Side-chain requirements of a minibinder against 2-C-methyl-D-erythritol 2,4-cyclodiphosphate synthase

The target was 2-C-methyl-D-erythritol 2,4-cyclodiphosphate synthase from Gammaproteobacteria.

Target sequence: MIRIGHGYDCHRLIDGDRLILGGVEIPFHKKFQAHSDGDVVLHAVIDALLGAAGLGDIGKYFPDNDPRYENASSMGLLSATYQMLKKKKLKVINLDITIIAETPKLAAHKLAMQVNIAHALQMDIQFVNVKAKTNEGMDAIGEGEGIAVHAVVLLCIPIATEFS

Starting minibinder sequence: QTLEELIEELERLFRELDEKYGEGFSLEEIIELLLNADDGDEEEIAEAAEITLDILRRIRKEREEEEEEEEEEQ

Here is the predicted structure of the unmutated complex.
């Protein structure tokens, strides 16, 4: 059985000195306005995984107003989400990520994001894809007020154990 | 450090993590992804390799700490 999930997240940028995207620290003159590290890439991935699992969305499990997660790393939240999938016997097939940002340039950071995500989800890196593009100056993201991410994931339940 | 030296170090560390911890990374695919970075010239490829090496070293350290904790609990 195959299941699809889609995730979305965005965060405002405010004055600061770094971003964390896909678990990669990137020096920058802004940071995310968030209670956690604001890793919008990992949040979209978590949202997609939960969606494909039929478990709801990221806000159900990791609400912004929960003090347990105020200082939590998003890599830790991704790992927790993966454990939920393991308990349901779900496997990740592939993952496709689109980052919409005017700045910074992300080309040098994509592989590191893929390694982090593949490691956390125990999958081969060839099945994790990261794309980055601008919004062409359009809307709040295009004016540099924030970064948005879409993630799409396929999950499966291994059928072979049910046929034996 | 030259690009060749960075790539050699990447290959060594990926191989180590796969053989010792079963990380399951395809070495050939990782090198292909690195060398085919869309907007990369050699400087951007080297920067990507350095950033990726830092992540792999962190993963190795985490795995080593997990082994030490398991041994102490046994």
């Amino acid at each position: 059985m195959i299941r699809i999930g889609h995730g979305y997240d965005c965060h405002r940028l405010i004055d600061g000195d770094r971003l964390i995207l896909g678990g990669v620290e990137i020096p920058f003159h802004k940071k995310f306005q968030a209670h956690s590290d604001g890793d919008v890439v990992l949040h979209a991935v978590i949202d997609a995984l939960l969606g494909a699992a039929g478990l709801g969305d990221i806000g159900k499990y990791f609400p912004d107003n929960d003090p347990r997660y105020e200082n939590a790393s998003s890599m830790g939240l991704l790992s927790a989400t993966y454990q939920m999938l393991k308990k349901k016997k779900l496997k990740v097939i592939n993952l496709d990520i689109t980052i919409i940002a005017e700045t910074p340039k992300l080309a040098a950071h994509k592989l590191a994001m893929q390694v982090n995500i593949a490691h956390a989800l125990q999958m081969d890196i060839q099945f994790v894809n990261v794309k980055a593009k601008t919004n062409e100056g359009m809307d709040a993201i295009g004016e540099g007020e924030g970064i948005a991410v879409h993630a799409v994931v396929l999950l499966c339940i291994p059928i072979a154990t049910e046929f034996s | 450090q030259t690009l060749e030296e960075l790539i050699e170090e990447l290959e060594r560390l990926f191989r180590e993590l796969d053989e010792k911890y079963g990380e399951g990374f395809s070495l050939e695919e990782i090198i292909e992804l690195l060398l085919n970075a869309d907007d990369g010239d050699e400087e951007e490829i080297a920067e990507a390799a350095e950033i990726t090496l830092d992540i792999l070293r962190r993963i190795r350290k985490e795995r080593e700490e997990e082994e030490e904790e398991e041994e102490e609990e046994q």

All structures and binding outcomes described here came from computation, not from measurement.

The first variant combined Ala48Val and Ile55His in the binder's third helix, where Ala48 had rested on target Ala108, and Ile55 on target Val115 and Asn116. There was reason to expect weaker binding than in the starting design. Val48 added a contact with target Leu111, while His55 met target Val24 and Ala112 and hydrogen-bonded to Asn116. However, the binder shifted, losing contacts from position 55 to target Val115, Arg58 to target Asn116, and Ile59 to target His119. These losses probably outweighed the gains.

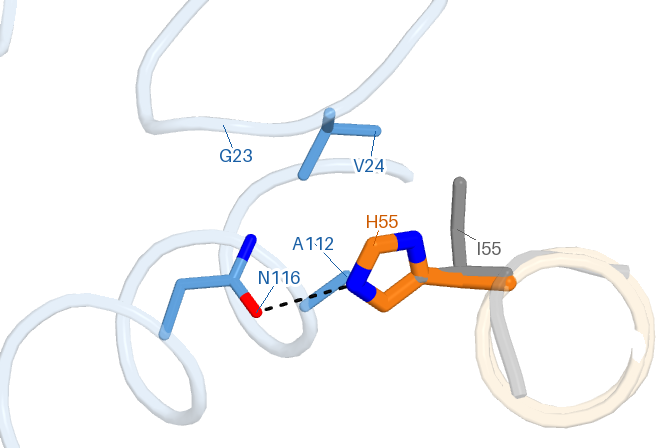
Ile55His is shown near target Val24, Ala112 and Asn116, with the old side chain gray, the new one orange and target residues blue. In every panel, a dashed line is a polar contact in that particular model; a bond that most other predictions lack is treated as absent in the text.

Glu47Ile and Ile59Glu replaced third-helix residues lying against target Ala108 and His119, respectively. In the prediction, the pair seemed to hurt binding severely. No reliable pose emerged, so contacts could not explain the loss.

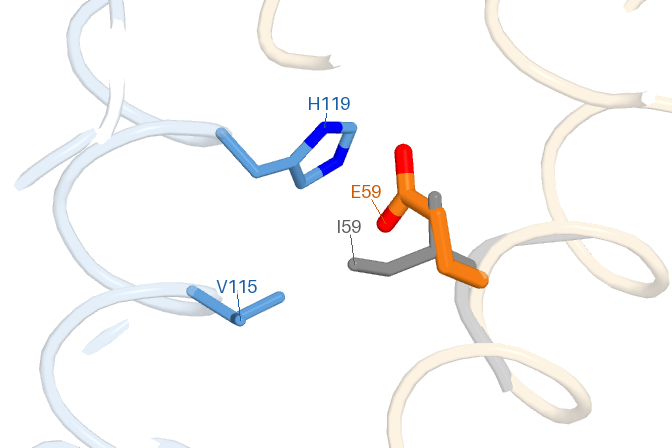
Ile59Glu is shown with target Val115 and His119.

Leu33Phe altered a second-helix contact with target Leu111, and Glu44Lys a third-helix residue that grazed target Lys105 and Ala108. Modelling estimated that binding was about unchanged, and the pair was not kept. Phe33 still met target Leu111 and Lys44 found no lasting partner, suggesting that both were tolerated but added little.

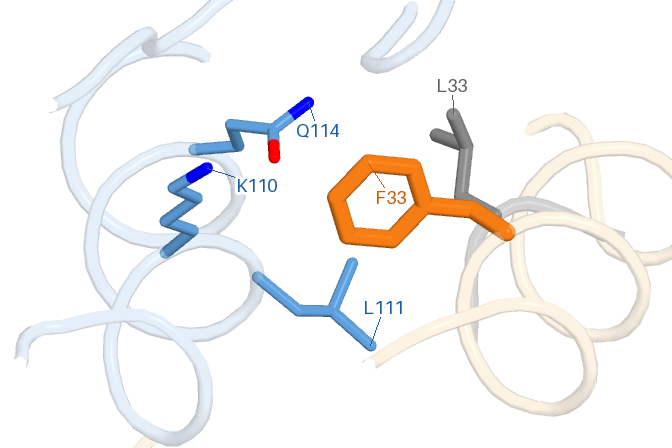
Leu33Phe is shown with target Lys110, Leu111 and Gln114.

Ile51Met and Ile59Leu changed two third-helix isoleucines, the first touching target Ala108 and His109, the second target His119. The variant was classed as strongly lowering predicted affinity, and it could not be placed with confidence. Both replacements were hydrophobic, so side-chain shape may have mattered at one or both sites.

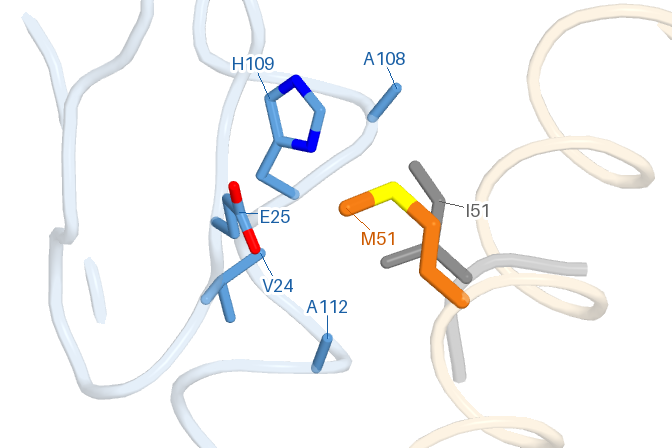
Ile51Met is shown with target Ala108, His109 and Ala112.

Glu44Asp and Glu62Ile affected peripheral third-helix residues: Glu44 brushed target Lys105 and Ala108, and Glu62 brushed target His119. The prediction was reduced binding. Neither new side chain held a contact, and the hydrogen bond from binder Arg58 to target Asn116 disappeared, possibly accounting for the decline.

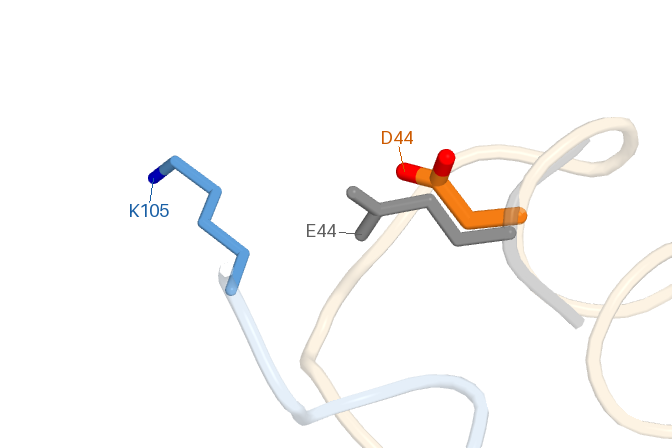
Glu44Asp is shown with target Lys105.

Glu62Met alone replaced the same glutamate at the edge of target His119. Engineered into the running best, still the starting design, it greatly loosened predicted binding and left no dependable pose. The light original contact did not explain so large an effect, although a carboxylate may have been useful near the histidine.

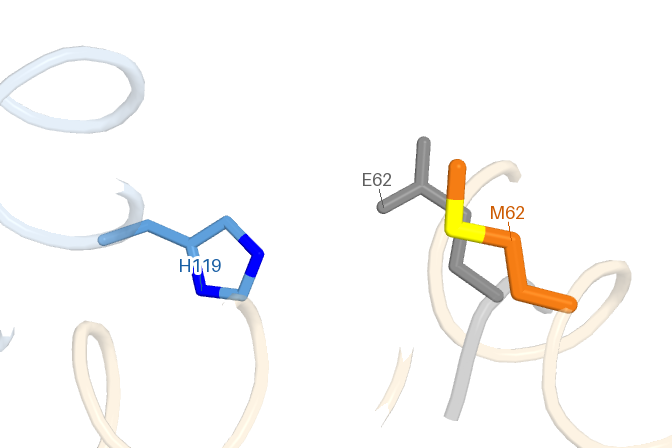
Glu62Met is shown with target His119.

Asp38Phe changed a binder loop residue that had no persistent target contact. There was reason to expect stronger binding, and the variant became the running best. Phe38 settled on target Ala107, while binder Ser26 gained a backbone hydrogen bond to target Asp124. An aromatic ring plausibly covered the small, nonpolar alanine better than a charged side chain could.

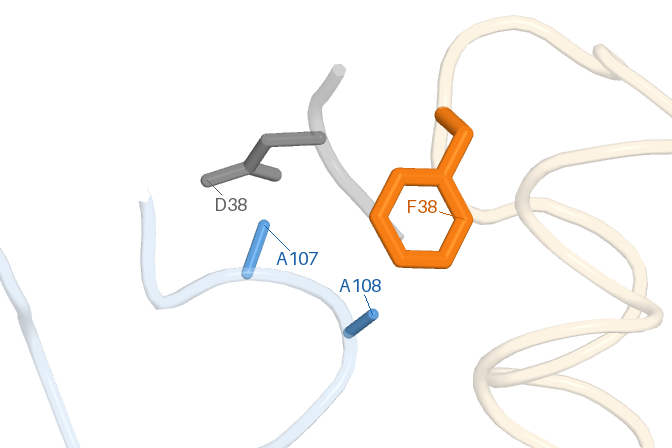
Asp38Phe is shown with target Ala107 and Ala108.

Gly24Arg and Ile30Thr were made together. Gly24, in a binder loop, had skimmed target Met123, Asp124 and Ile125, while Ile30, in the second helix, lay against target Leu111 and Ile125. The pair appeared to help modelled binding and was carried forward. Arg24 rested on target Asp124 and formed a backbone-to-backbone hydrogen bond with Ile125. Thr30 retained target Leu111, and binder Glu23 now leaned on target His119. Backbone pairing and a positive charge beside an aspartate were plausible benefits, but neither mutation was tested alone.

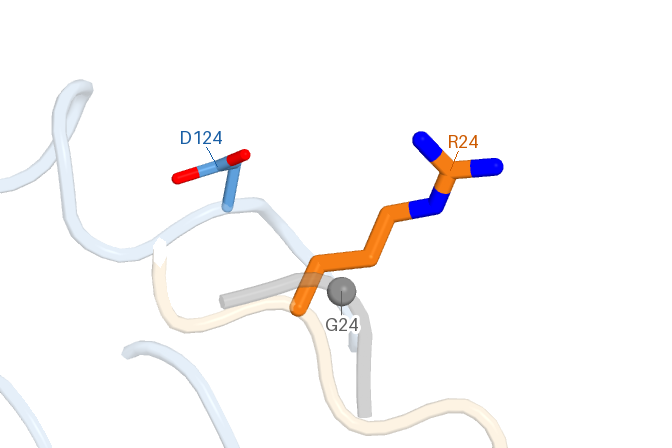
Gly24Arg is shown with target Asp124.

Glu23Thr, in that loop, and Glu62Tyr replaced two glutamates that by then both hydrogen-bonded to target His119. Modelling estimated diminished binding. Thr23 only grazed target His119 and Met123, and Tyr62 had no stable partner. Binder Arg24 lost its hold on target Asp124 and Ile125, and binder Phe25 left target Val115. A new hydrogen bond from binder Arg63 to target His119 apparently did not compensate.

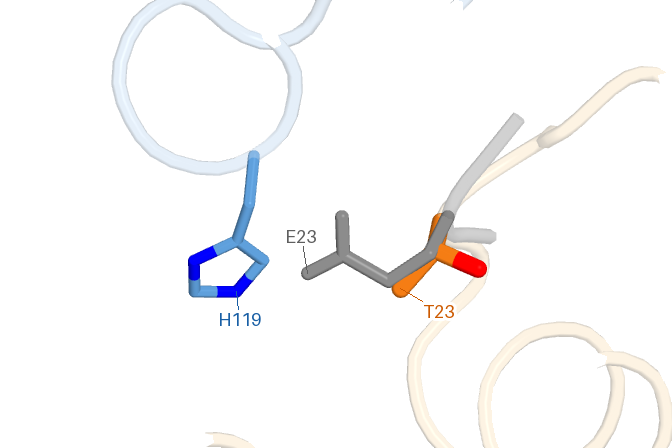
Glu23Thr is shown with target His119.

Glu23Gly removed the loop side chain that both lay against and hydrogen-bonded to target His119. The variant was computed to be affinity-lowering. Glycine made no lasting contact, suggesting that this position needed enough length to reach the histidine.

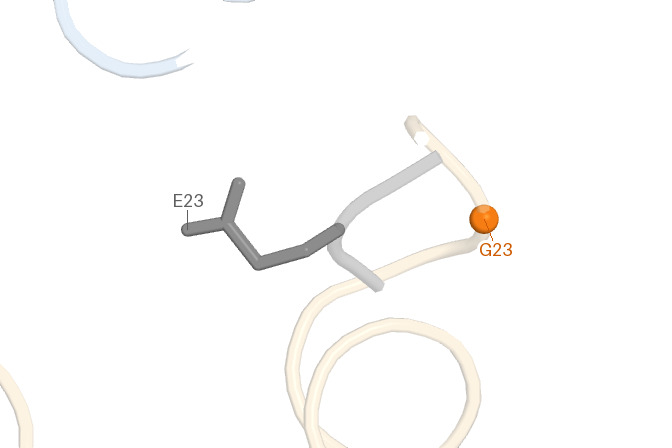
Glu23Gly is shown with no target residue close enough to draw.

Thr52Phe enlarged a third-helix residue that sat against target Leu111. The prediction was sharply reduced binding. No trustworthy pose was obtained, perhaps because the ring could not fit where threonine met the target helix.

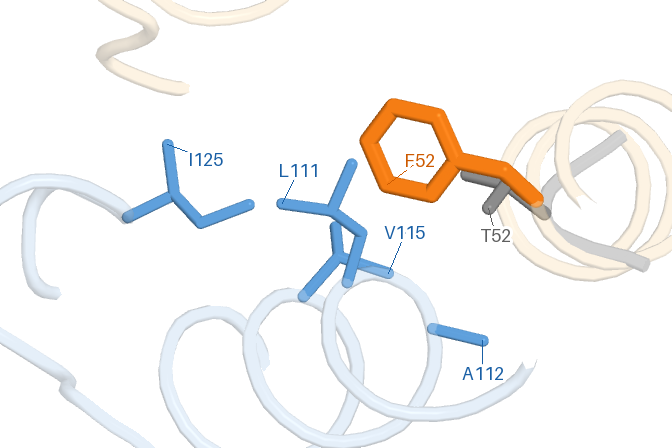
Thr52Phe is shown with target Leu111, Ala112, Val115 and Ile125.

Arg24Asn and Ile59Ser changed, respectively, the loop contact with target Asp124 and Ile125 and a helical contact with target His119. Introduced into the running best, they loosened predicted binding greatly. With the pose unresolved, the loss could not be traced to either shortened side chain.

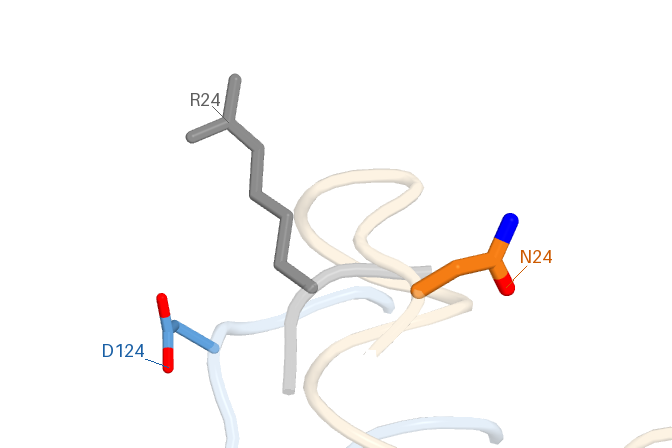
Arg24Asn is shown with target Asp124.

Phe38Trp enlarged the loop ring that now covered target Ala107 and Ala108. There was reason to expect much weaker binding. The binder could not be positioned reliably, but the result suggested that ring size or shape mattered beyond aromatic character.

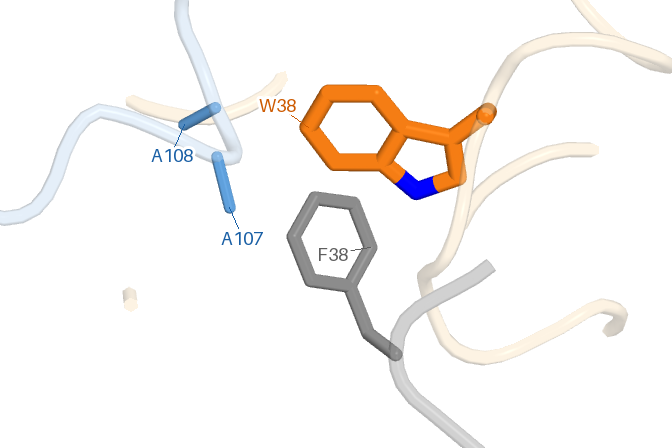
Phe38Trp is shown with target Ala107 and Ala108.

Phe25Lys was paired with Glu62Tyr. The loop's Phe25 had contacted target Val115 and Ile125, and Glu62 had hydrogen-bonded to target His119. The pair seemed to hurt modelled binding badly. Lys25 only brushed target Val115 and Asp124, and Tyr62 scarcely reached the histidine. Binder Glu23 lost its packing and Arg24 its backbone bond, although binder Ser26, Glu29 and Thr30 gained contacts along the target loop. A charge on a hydrophobic patch probably contributed, but its effect could not be separated from the loss of Glu62.

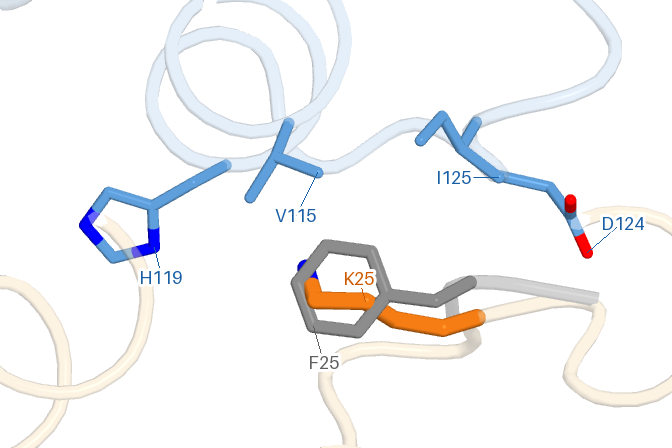
Phe25Lys is shown with target Val115, His119, Asp124 and Ile125.

Ser26Gln lengthened a loop residue that hydrogen-bonded to target Asp124 and Gln126 and rested on the latter. Modelling estimated that it boosted binding, and it joined the running best. Gln26 kept the bond to target Asp124 and lay along Asp124, Ile125 and Gln126, so its advantage probably came from covering more of this loop while remaining polar.

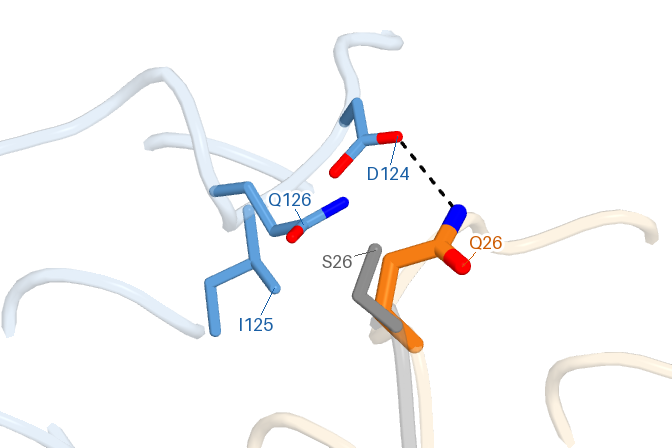
Ser26Gln is shown with target Asp124, Ile125 and Gln126.

Leu27Pro, at the start of the second helix, and Glu73Ala, at the end of the third, changed residues without lasting target contacts. The variant was computed to be affinity-enhancing, and both mutations were kept. Neither new residue engaged the target, and binder Ile55 lost a contact with target Ala112, so contacts did not explain the gain. Proline may have steadied the preceding loop, although its effect was not isolated.

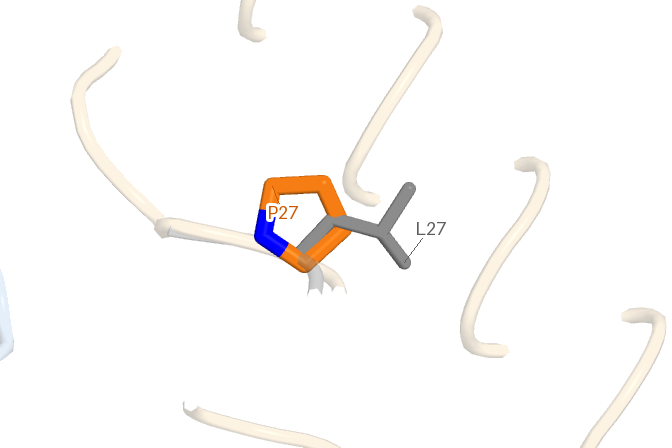
Leu27Pro is shown with no target residue close enough to draw.

Glu29Arg changed a second-helix residue that grazed target Gln126, and Glu47Asp shortened one resting on target Ala108. The prediction was essentially unchanged binding, and the running best stood. Arg29 lay against target Gln126 while Asp47 nearly lost target Ala108, so the effects may have cancelled.

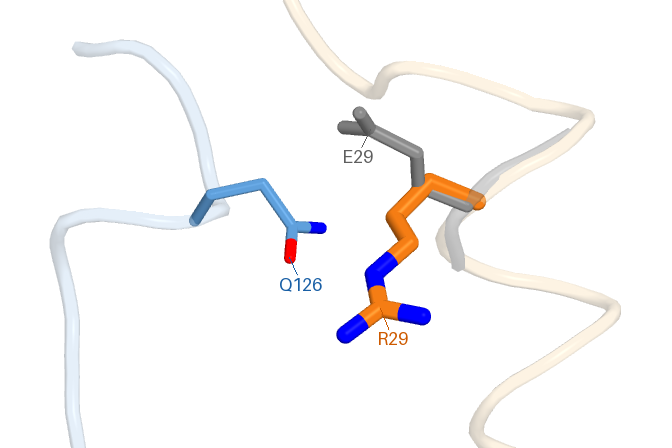
Glu29Arg is shown with target Gln126.

Glu23Met placed a long, nonpolar side chain where glutamate had touched and hydrogen-bonded to target His119. Built into the running best, it roughly preserved predicted binding and was not adopted. Met23 stayed against the histidine without the hydrogen bond. Alongside the glycine and threonine variants, this suggested that reach mattered more than charge.

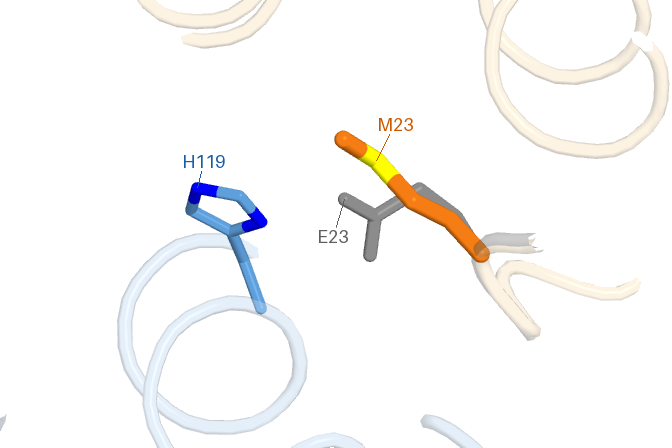
Glu23Met is shown with target His119.

Arg24Asp was combined with Ile59Leu. Arg24 had lain against target Met123 and Asp124 and paired with the Ile125 backbone, while Ile59 touched target His119. There was reason to expect far weaker binding, and no credible pose was found. Repulsion between binder Asp24 and target Asp124 was one possible cause, but Ile59Leu had also appeared in an earlier variant with a large predicted loss.

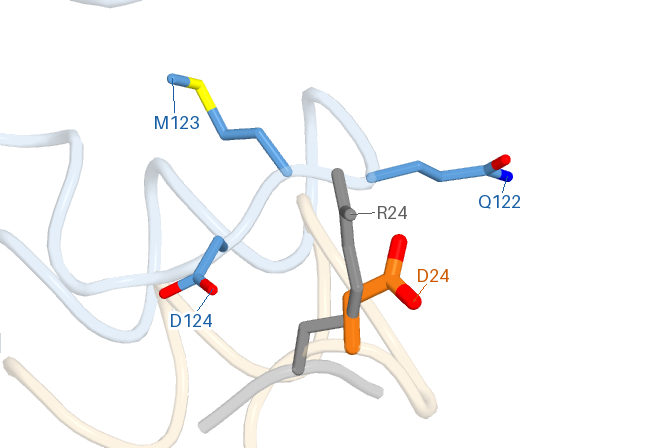
Arg24Asp is shown with target Gln122, Met123 and Asp124.

The best design overall carried Gly24Arg, Ser26Gln, Leu27Pro, Ile30Thr, Asp38Phe and Glu73Ala. It was predicted to bind far better than the starting design, with a confidently modelled interface.

Final sequence: QTLEELIEELERLFRELDEKYGERFQPEETIELLLNAFDGDEEEIAEAAEITLDILRRIRKEREEEEEEEEEAQ

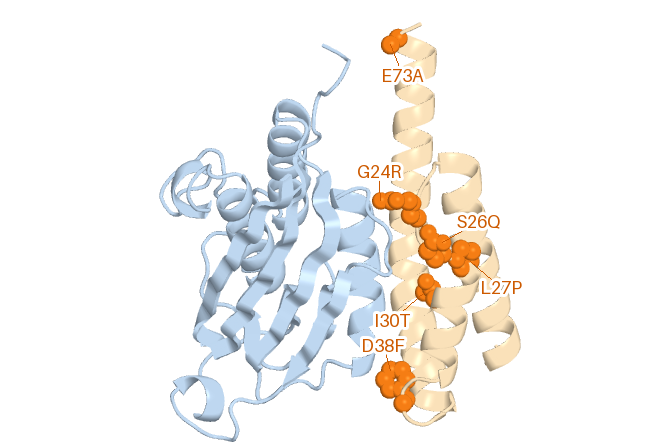
The final complex is shown with the target pale blue, the binder pale orange and side chains differing from the start as orange spheres.

The predictions favored a largely nonpolar face against the target helix from Ala107 to His119. Binder Phe38 covered target Ala107 and Ala108, with binder Glu47, Ala48 and Ile51 also meeting Ala108. Compact threonines at binder positions 30 and 52 met target Leu111, and hydrophobic Phe14, Phe25, Ile55 and Leu56 surrounded target Val115. Around target His119, the favored arrangement was a long side chain at position 23, either glutamate or methionine, together with Ile59 and a hydrogen-bonding Glu62. Along the target loop from Met123 to Gln126, the predictions favored polar partners: Arg24 with its backbone pairing, and hydrogen bonds from Gln26 and Thr30.

The predictions argued against tryptophan at binder position 38, phenylalanine at 52, glycine at 23 and methionine at 62, each tested alone. Replacing Arg24, Phe25, Ile55 or Ile59 also appeared best avoided, although that evidence came only from paired mutations.